# Nanobody changes against a TerB family protein

The target is a bacterial TerB family tellurite resistance protein.

Target sequence: MNPLSNPLEGFSAEFYLATLSEVAHSDGLHPIEEELLRQQATSFGVNFDELPQVPHDLSQIPWATRVLVYRDALMLAYADHDVLSPQEVEYLGQLVNRMQLPDNVVSEIGTWVISYEKLLDGMMSLLEEPT

Starting nanobody, numbered sequentially: EVQLVESGGGLVQTGGSLRLSCTASGSINGSIGAGWYRQVPGTQYELVAGIIFGSVTIYEDSVKGRFTISRDNAKNTLYLQMNSLKPEDTGMYYCAGWTNEEDRLSWGQGTQVTVSS

The two are predicted to dock like this:
Amino acid sequence: MNPLSNPLEGFSAEFYLATLSEVAHSDGLHPIEEELLRQQATSFGVNFDELPQVPHDLSQIPWATRVLVYRDALMLAYADHDVLSPQEVEYLGQLVNRMQLPDNVVSEIGTWVISYEKLLDGMMSLLEEPT
Amino acid sequence: EVQLVESGGGLVQTGGSLRLSCTASGSINGSIGAGWYRQVPGTQYELVAGIIFGSVTIYEDSVKGRFTISRDNAKNTLYLQMNSLKPEDTGMYYCAGWTNEEDRLSWGQGTQVTVSS
Repeated sequence: MNPLSNPLEGFSAEFYLATLSEVAHSDGLHPIEEELLRQQATSFGVNFDELPQVPHDLSQIPWATRVLVYRDALMLAYADHDVLSPQEVEYLGQLVNRMQLPDNVVSEIGTWVISYEKLLDGMMSLLEEPT
Repeated sequence: EVQLVESGGGLVQTGGSLRLSCTASGSINGSIGAGWYRQVPGTQYELVAGIIFGSVTIYEDSVKGRFTISRDNAKNTLYLQMNSLKPEDTGMYYCAGWTNEEDRLSWGQGTQVTVSS
């Protein structure tokens, strides 16, 4: 990975991907989610088929890393736009507790993700020619 | 154990309105989420309306503009105002909310909504 583009400098890419893989598997691994994760694993030089088990206690990971891992896990779960399955909500809530993220931070990250997805959707709609 | 109790379901004609209520015996953590899910036989639970991340409301596309979710934190109660009901809104509606005591989503027993004609 290019160090200038790695917001997770000093964090294990294997644990990052393992966490995202657990989110994706919470209600069944979707082929699109699997492809995205495999592309990221290739970028990190990580074997997607040999990811480690994620430890239960994640509170010792640096603060910025916890925020970014949760953000990306939420974005992966929200990838099918406006729909979170009960299984995904449950996994994300347990992840928050494993990371010991405060409620206000969780709310701010979630608001950010929804705003970002709406901005992306707005641009995608502009790329489609009106009928 | 936190219990969620739904009420307000029933039979209503097309174009009618219903107001669902869900009262929890303990605090629901709005930072994680709370909402109304619908199960049609043979399908998974589908989100109908939710309050997530403290105060952000989200809605399934088919109910936007017709349904409004709201919450009264003092009463630990979640509401779903359902207007302009259509036969395709028929289903079992479940309240669910994250509870810190359980470290998981807690679910109600469900309330049936049936929209005729």

Every structure and outcome here is a computed prediction, with no binding measured.

1. What does F53M/V56I/R104K/L105T do to the starting design? It is predicted to impair binding. Originally, the binder's Phe53 lies against the target's Leu74, Gly110 and Ile114, and Val56 also meets that isoleucine. Binder Leu105 covers the target's Pro86 and Val89, while Arg104 only grazes the target. The variant has no reliable pose, but losing the ring and the leucine may weaken both nonpolar patches.

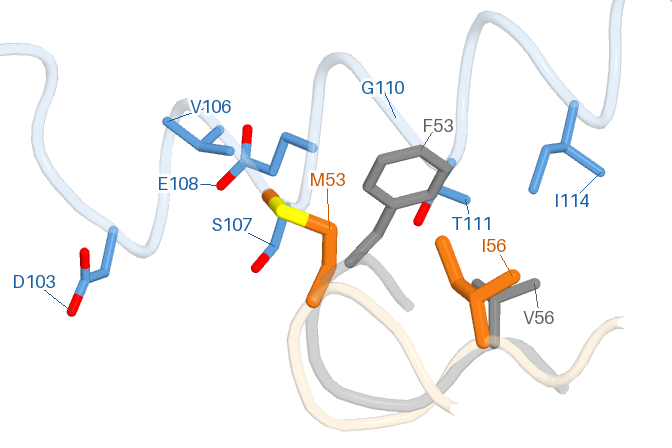
F53M/V56I overlaid on the earlier pose, with old side chains gray, new ones orange and target residues, including Gly110 and Ile114, blue. These views use one predicted model apiece and draw its polar contacts as dashes; the text counts only contacts that most of the models share.

2. How does G54F/L105F fare? It is predicted to bind worse than the start. Binder Gly54 sits just beside the target's Ser107, and Leu105 already rests against the target's Pro86. Two bulky rings may crowd these sites, though the model cannot place the variant with confidence.

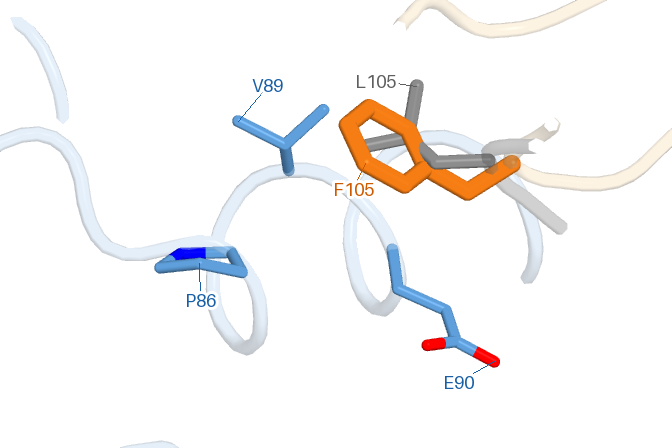
L105F beside target Pro86, Val89 and Glu90.

3. What follows from I58Q/W98Y? The pair is expected to enhance affinity and becomes the running best. Where binder Ile58 hardly reached the target's Tyr78, Gln58 hydrogen-bonds to it and leans on target Val83. Binder Tyr98 keeps the tryptophan's contacts with the target's Glu90, Gly93 and Gln94, adding hydrogen bonds to that helix's backbone and its Asn97. Both changes plausibly help by combining packing with a polar tip, although binder Asn29 loses its bond to target Asp103.

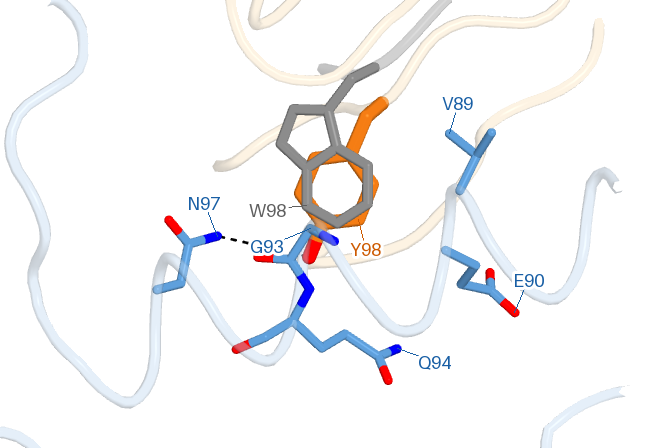
W98Y beside target Glu90, Gly93, Gln94 and Asn97.

4. What happens with two arginines, F53R/Y98R? The variant comes out far behind in the prediction, with no dependable pose. In the running best, Phe53 covers the target's Leu74, Tyr78, Gly110 and Ile114, and Tyr98 lies over target Gly93. Helical glycines leave shallow surfaces that flat rings can cover, and flexible, charged chains are probably poor substitutes.

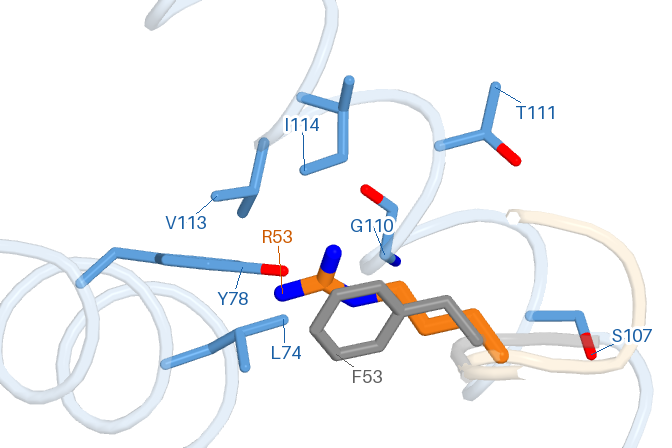
F53R overlaid on the earlier pose near target Leu74, Tyr78, Gly110 and Ile114.

5. How does Y98Q/L105H compare? It is expected to reduce affinity sharply, and its placement is uncertain. Glutamine can form hydrogen bonds but lacks the broad face of binder Tyr98. Histidine is more polar than binder Leu105 and may suit the target's Pro86 less well.

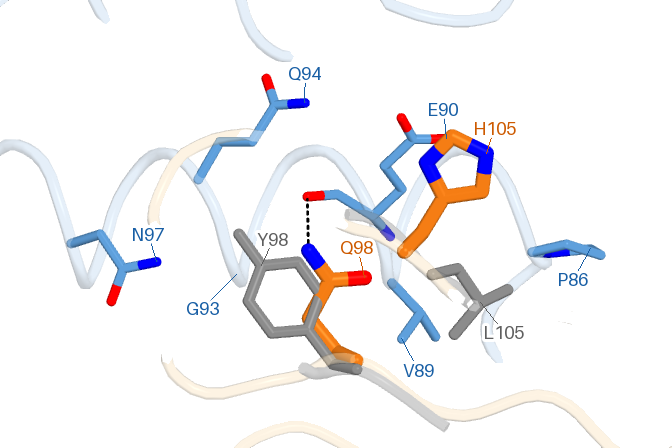
Y98Q/L105H near target Pro86, Glu90 and Gln94.

6. What is the effect of N29V/I52V? Predicted binding is about the same, so the running best stands. Binder residue 29 only brushes target Asp103 either way, and residue 52 stays marginally in touch with target Leu84. Binder Gln58 trades its bond to the target's Tyr78 for one to the Leu84 backbone. Such light contacts may leave little to lose.

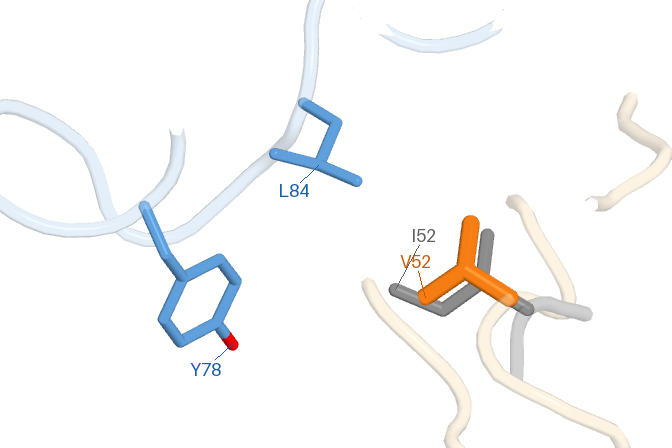
I52V beside target Tyr78 and Leu84.

7. What comes of I52P/Y98W/D103P/L105P? It is predicted to diminish binding greatly, and no convincing complex emerges. In the running best, the backbones of binder Asp103 and Leu105 hydrogen-bond to the target's Gln94 and Glu90, respectively. Proline restricts the backbone and lacks an amide hydrogen, so three of them could distort the binding loops.

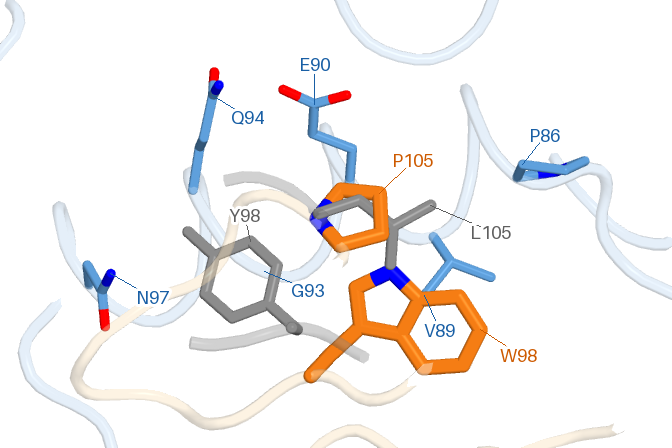
Y98W/L105P near target Pro86, Glu90 and Gln94.

8. Where does G54S/D103N land? It comes out ahead in the prediction and is carried forward. Binder Ser54 supplies a small hydroxyl-bearing side chain and hydrogen-bonds to the target's Ser107, which glycine scarcely reached. Binder Asn103 keeps the backbone bond to target Gln94 and now rests against target Asn97 instead of bonding to it; binder Asn100 also loses its bond there. The new serine bond may explain the gain, but neither change is tested alone.

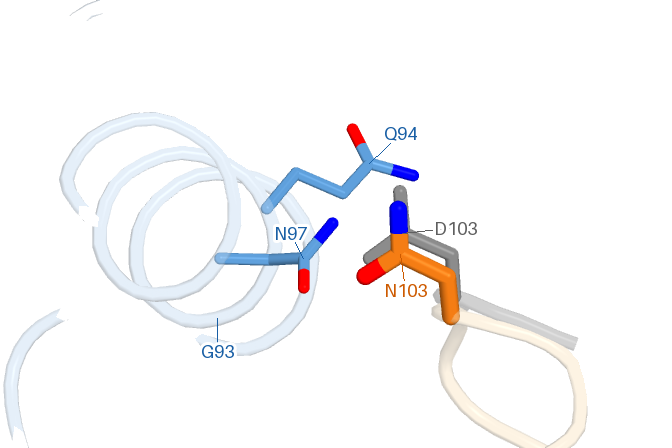
Binder D103N beside target Gly93, Gln94 and Asn97.

9. What does N29K/F53M/Y98T/L105H bring? It is predicted to bind far worse. The binder gives up its rings at 53 and 98, the leucine against target Pro86, and Asn29, which in the running best again bonds to target Asp103. With no trustworthy pose, the cost cannot be divided among them.

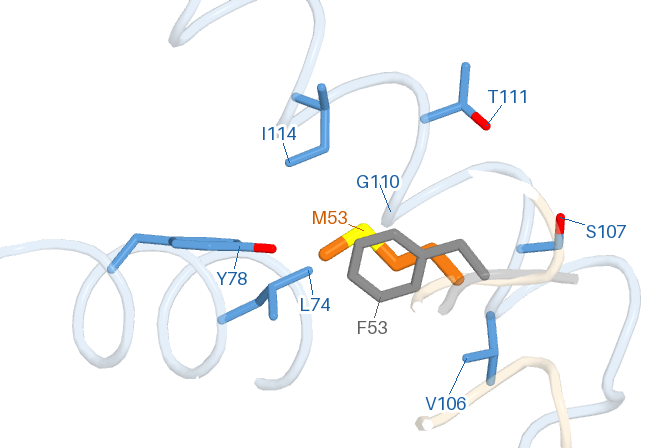
F53M among target Leu74, Tyr78, Gly110 and Ile114.

10. How does the first binding loop take S31R/I32A? The pair is predicted to impair binding severely, leaving the pose unresolved. Binder Ser31 fits against the target's Asp103 and Val106, and Ile32 against the target's Gly93 and Val96. Arginine may be too large despite the nearby negative charge, while alanine probably leaves a nonpolar gap.

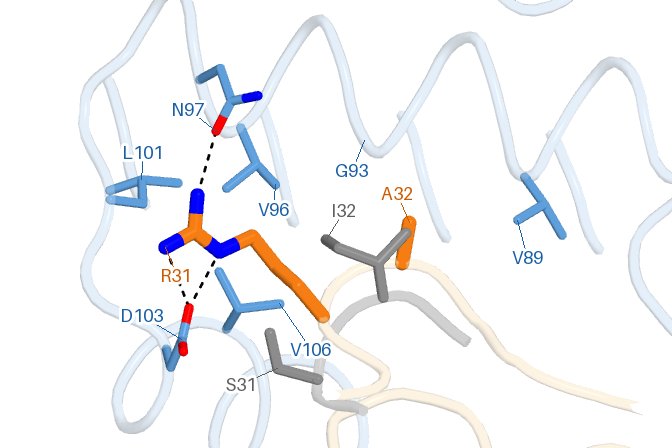
S31R/I32A near target Gly93, Val96, Asp103 and Val106.

11. What about N29F/Y98S? It falls far behind in the prediction, without a settled pose. Phenylalanine's side chain cannot hydrogen-bond to target Asp103 in place of binder Asn29. Serine is probably too short to span the target's Glu90, Gly93 and Gln94 as tyrosine does.

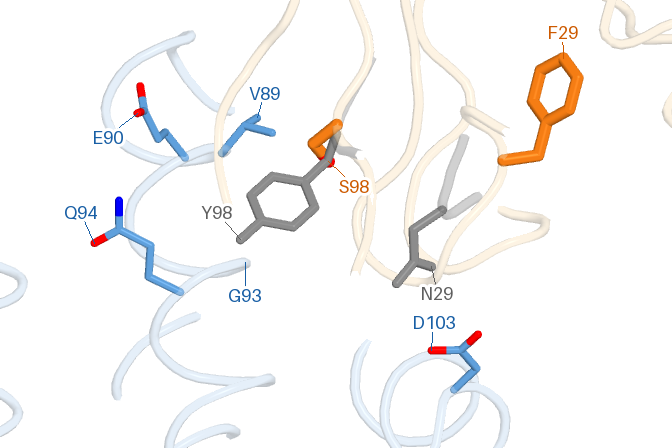
N29F/Y98S with target Glu90, Gly93, Gln94 and Asp103.

12. What results from S31P/Y98F? It is expected to reduce affinity. Binder Pro31 keeps serine's neighbors and also touches target Ser107. Binder Phe98 preserves the ring contacts but loses the bond to the target's Gln94 backbone. That suggests the tyrosine hydroxyl matters, since new bonds from binder Asn100 and Asn103 to target Asn97 do not compensate, though proline may carry its own cost.

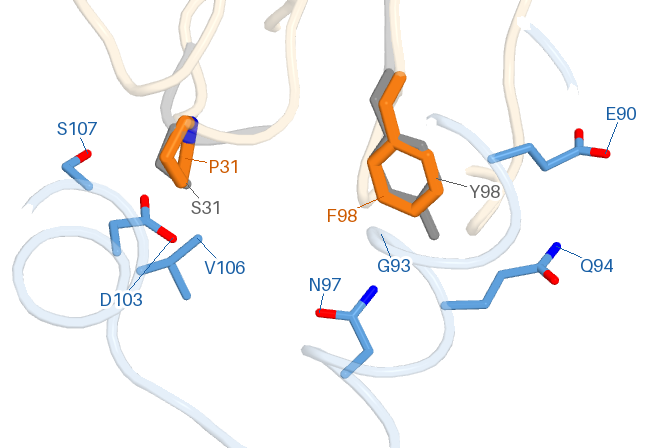
S31P/Y98F with target Gly93, Gln94, Asp103 and Val106.

13. How does S31R/S54K/Q58E/Y98S turn out? It is predicted to bind much worse and cannot be placed reliably. In the running best, Gln58 bonds to the target's Tyr78 and Asp82 backbone, so glutamate might be repelled by that aspartate. The binder also loses its ring at 98, and long, charged chains replace two small interface serines.

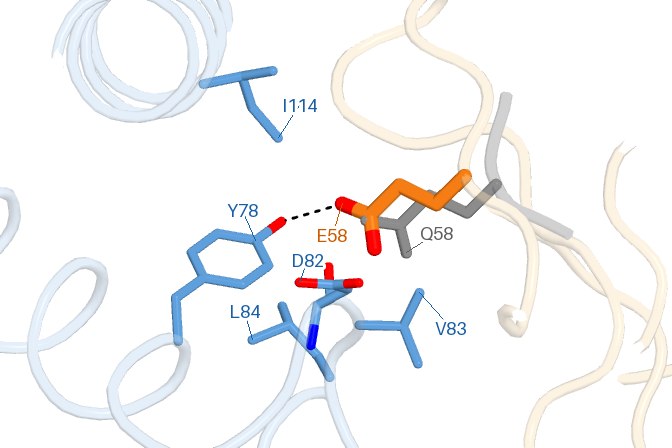
Q58E beside target Tyr78, Asp82 and Val83.

14. What does Y98M/L105Y do? It is predicted to diminish binding steeply. No clear pose is available, but methionine offers neither the ring nor the hydroxyl of binder Tyr98. Tyrosine at binder position 105 may also be too bulky where leucine meets the target's Pro86 and Glu90.

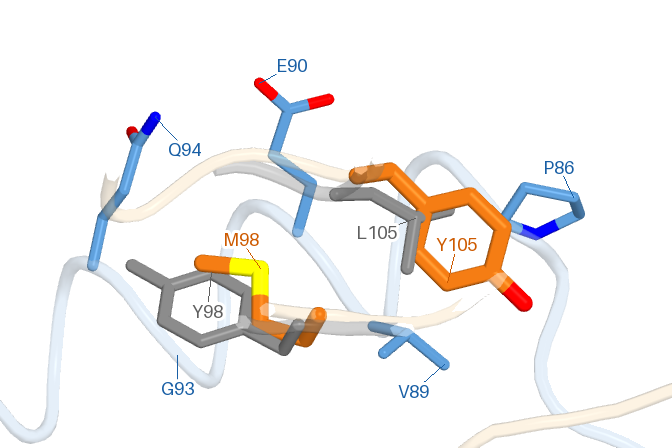
Y98M/L105Y near target Pro86, Glu90 and Gly93.

15. Where does S55T/Y98W/N100S/N103G stand? It comes out far behind in the prediction. Binder Trp98 retains the packing but drops the bond to the target's Gln94 backbone. Binder Gly103 keeps its backbone bond yet no longer lies against target Asn97, and Leu105 loses its packing against target Glu90. Binder positions 55 and 100 make no lasting contact before or after, so the losses at 98 and 103, perhaps with a more flexible loop, are the likelier causes.

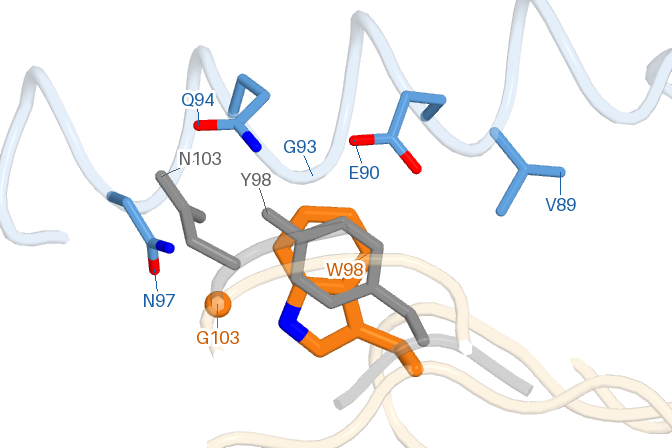
Y98W/N103G beside target Glu90, Gln94 and Asn97.

16. What happens with I52D/S54V/N103D/R104K? It is expected to reduce affinity greatly, and the complex is poorly defined. Binder Asp52 would put a charge near the target's Tyr78 and Ile114, and Val54 has no hydroxyl for target Ser107. The variant also replaces binder Arg104, which lies against target Glu90. Earlier designs dock with aspartate at binder position 103, so that reversal alone seems an unlikely explanation.

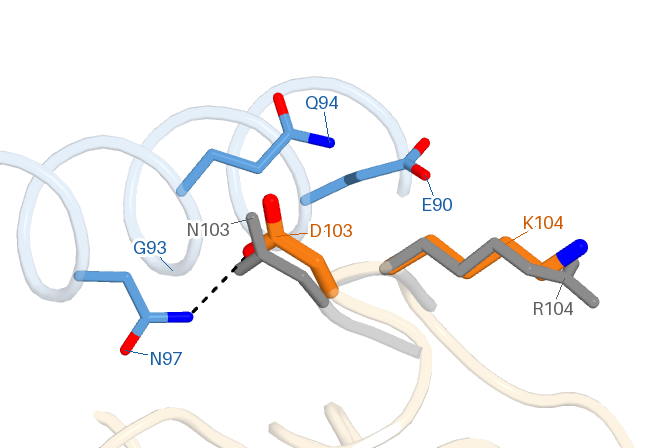
N103D/R104K near target Glu90, Gln94 and Asn97.

17. How does S31L/I32Y fare? It is predicted to impair binding heavily. Both changes enlarge binder side chains already in contact, Ser31 with the target's Asp103 and Val106, and Ile32 with the target's Gly93 and Val96. Crowding is a reasonable inference, though there is no firm pose to confirm it.

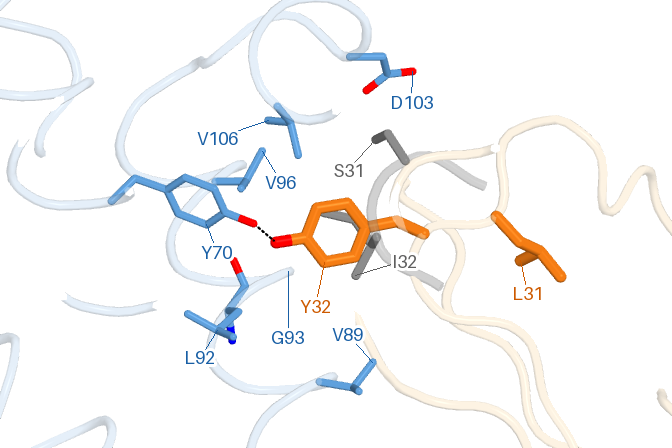
S31L/I32Y near target Gly93, Val96, Asp103 and Val106.

18. What follows from G30L/S31A/S55T/E101S? It is predicted to boost binding and becomes the running best. Binder Ala31 stays small and keeps the contacts with target Asp103 and Val106, while positions 30, 55 and 101 have no persistent target contact in either design. Elsewhere, binder Ile52 settles against target Leu84, and Tyr98 and Asn103 gain hydrogen bonds to target Asn97, the latter in place of packing. The changed residues' own contacts do not explain the gain, which may come from a shift in the loops.

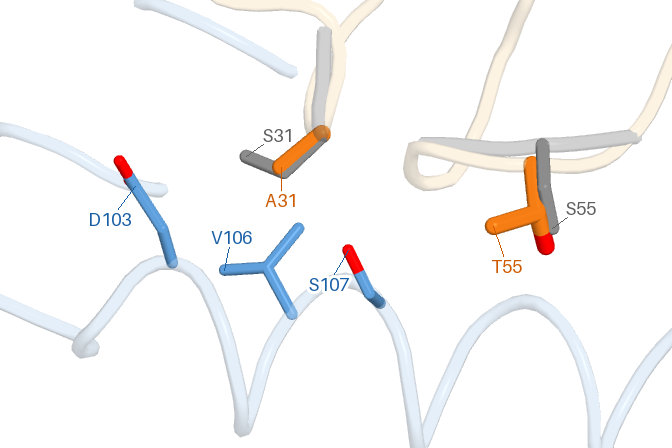
S31A/S55T with target Asp103, Val106 and Ser107.

This variant is the best overall, carrying G30L/S31A/G54S/S55T/I58Q/W98Y/E101S/D103N. Its interface is modelled with confidence, and it is predicted to bind far better than the start.

Final sequence: EVQLVESGGGLVQTGGSLRLSCTASGSINLAIGAGWYRQVPGTQYELVAGIIFSTVTQYEDSVKGRFTISRDNAKNTLYLQMNSLKPEDTGMYYCAGYTNSENRLSWGQGTQVTVSS

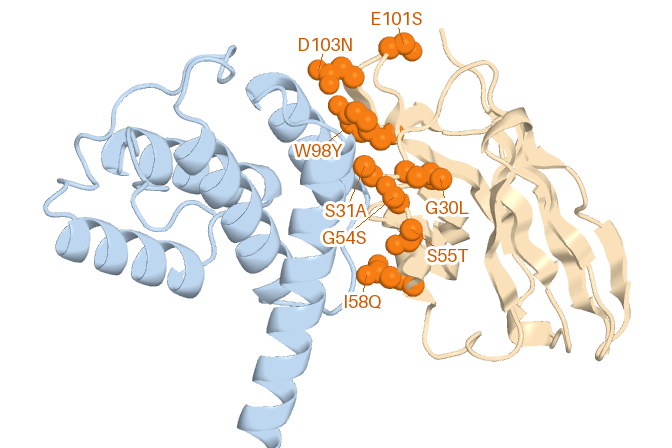
The whole final complex, with the target pale blue, the binder pale orange and side chains that differ from the start as orange spheres.

Against this target, the predictions favor two aromatic anchors on the binder: Phe53 on the target's Leu74, Tyr78, Gly110 and Ile114, and Tyr98 across the target's Glu90, Gly93 and Gln94, where it can also hydrogen-bond. Medium-sized nonpolar side chains support them, with binder Ile32 on target Val96, Val56 on target Ile114, and Leu105 joining framework Tyr37 and Trp107 around target Pro86.

Around that core, the predictions favor neutral hydrogen-bonding residues on the binder: Ser54 for target Ser107, Gln58 for target Tyr78, and Asn103 for target Gln94 and Asn97. Binder position 31 does best with alanine or serine. Because every variant combines changes, the lessons for single positions remain inferences. With that caution, the predictions argue against replacing either anchor or Leu105, adding bulk at binder positions 31, 32 or 54, placing negative charge at 52 or 58, and putting prolines in the binding loops.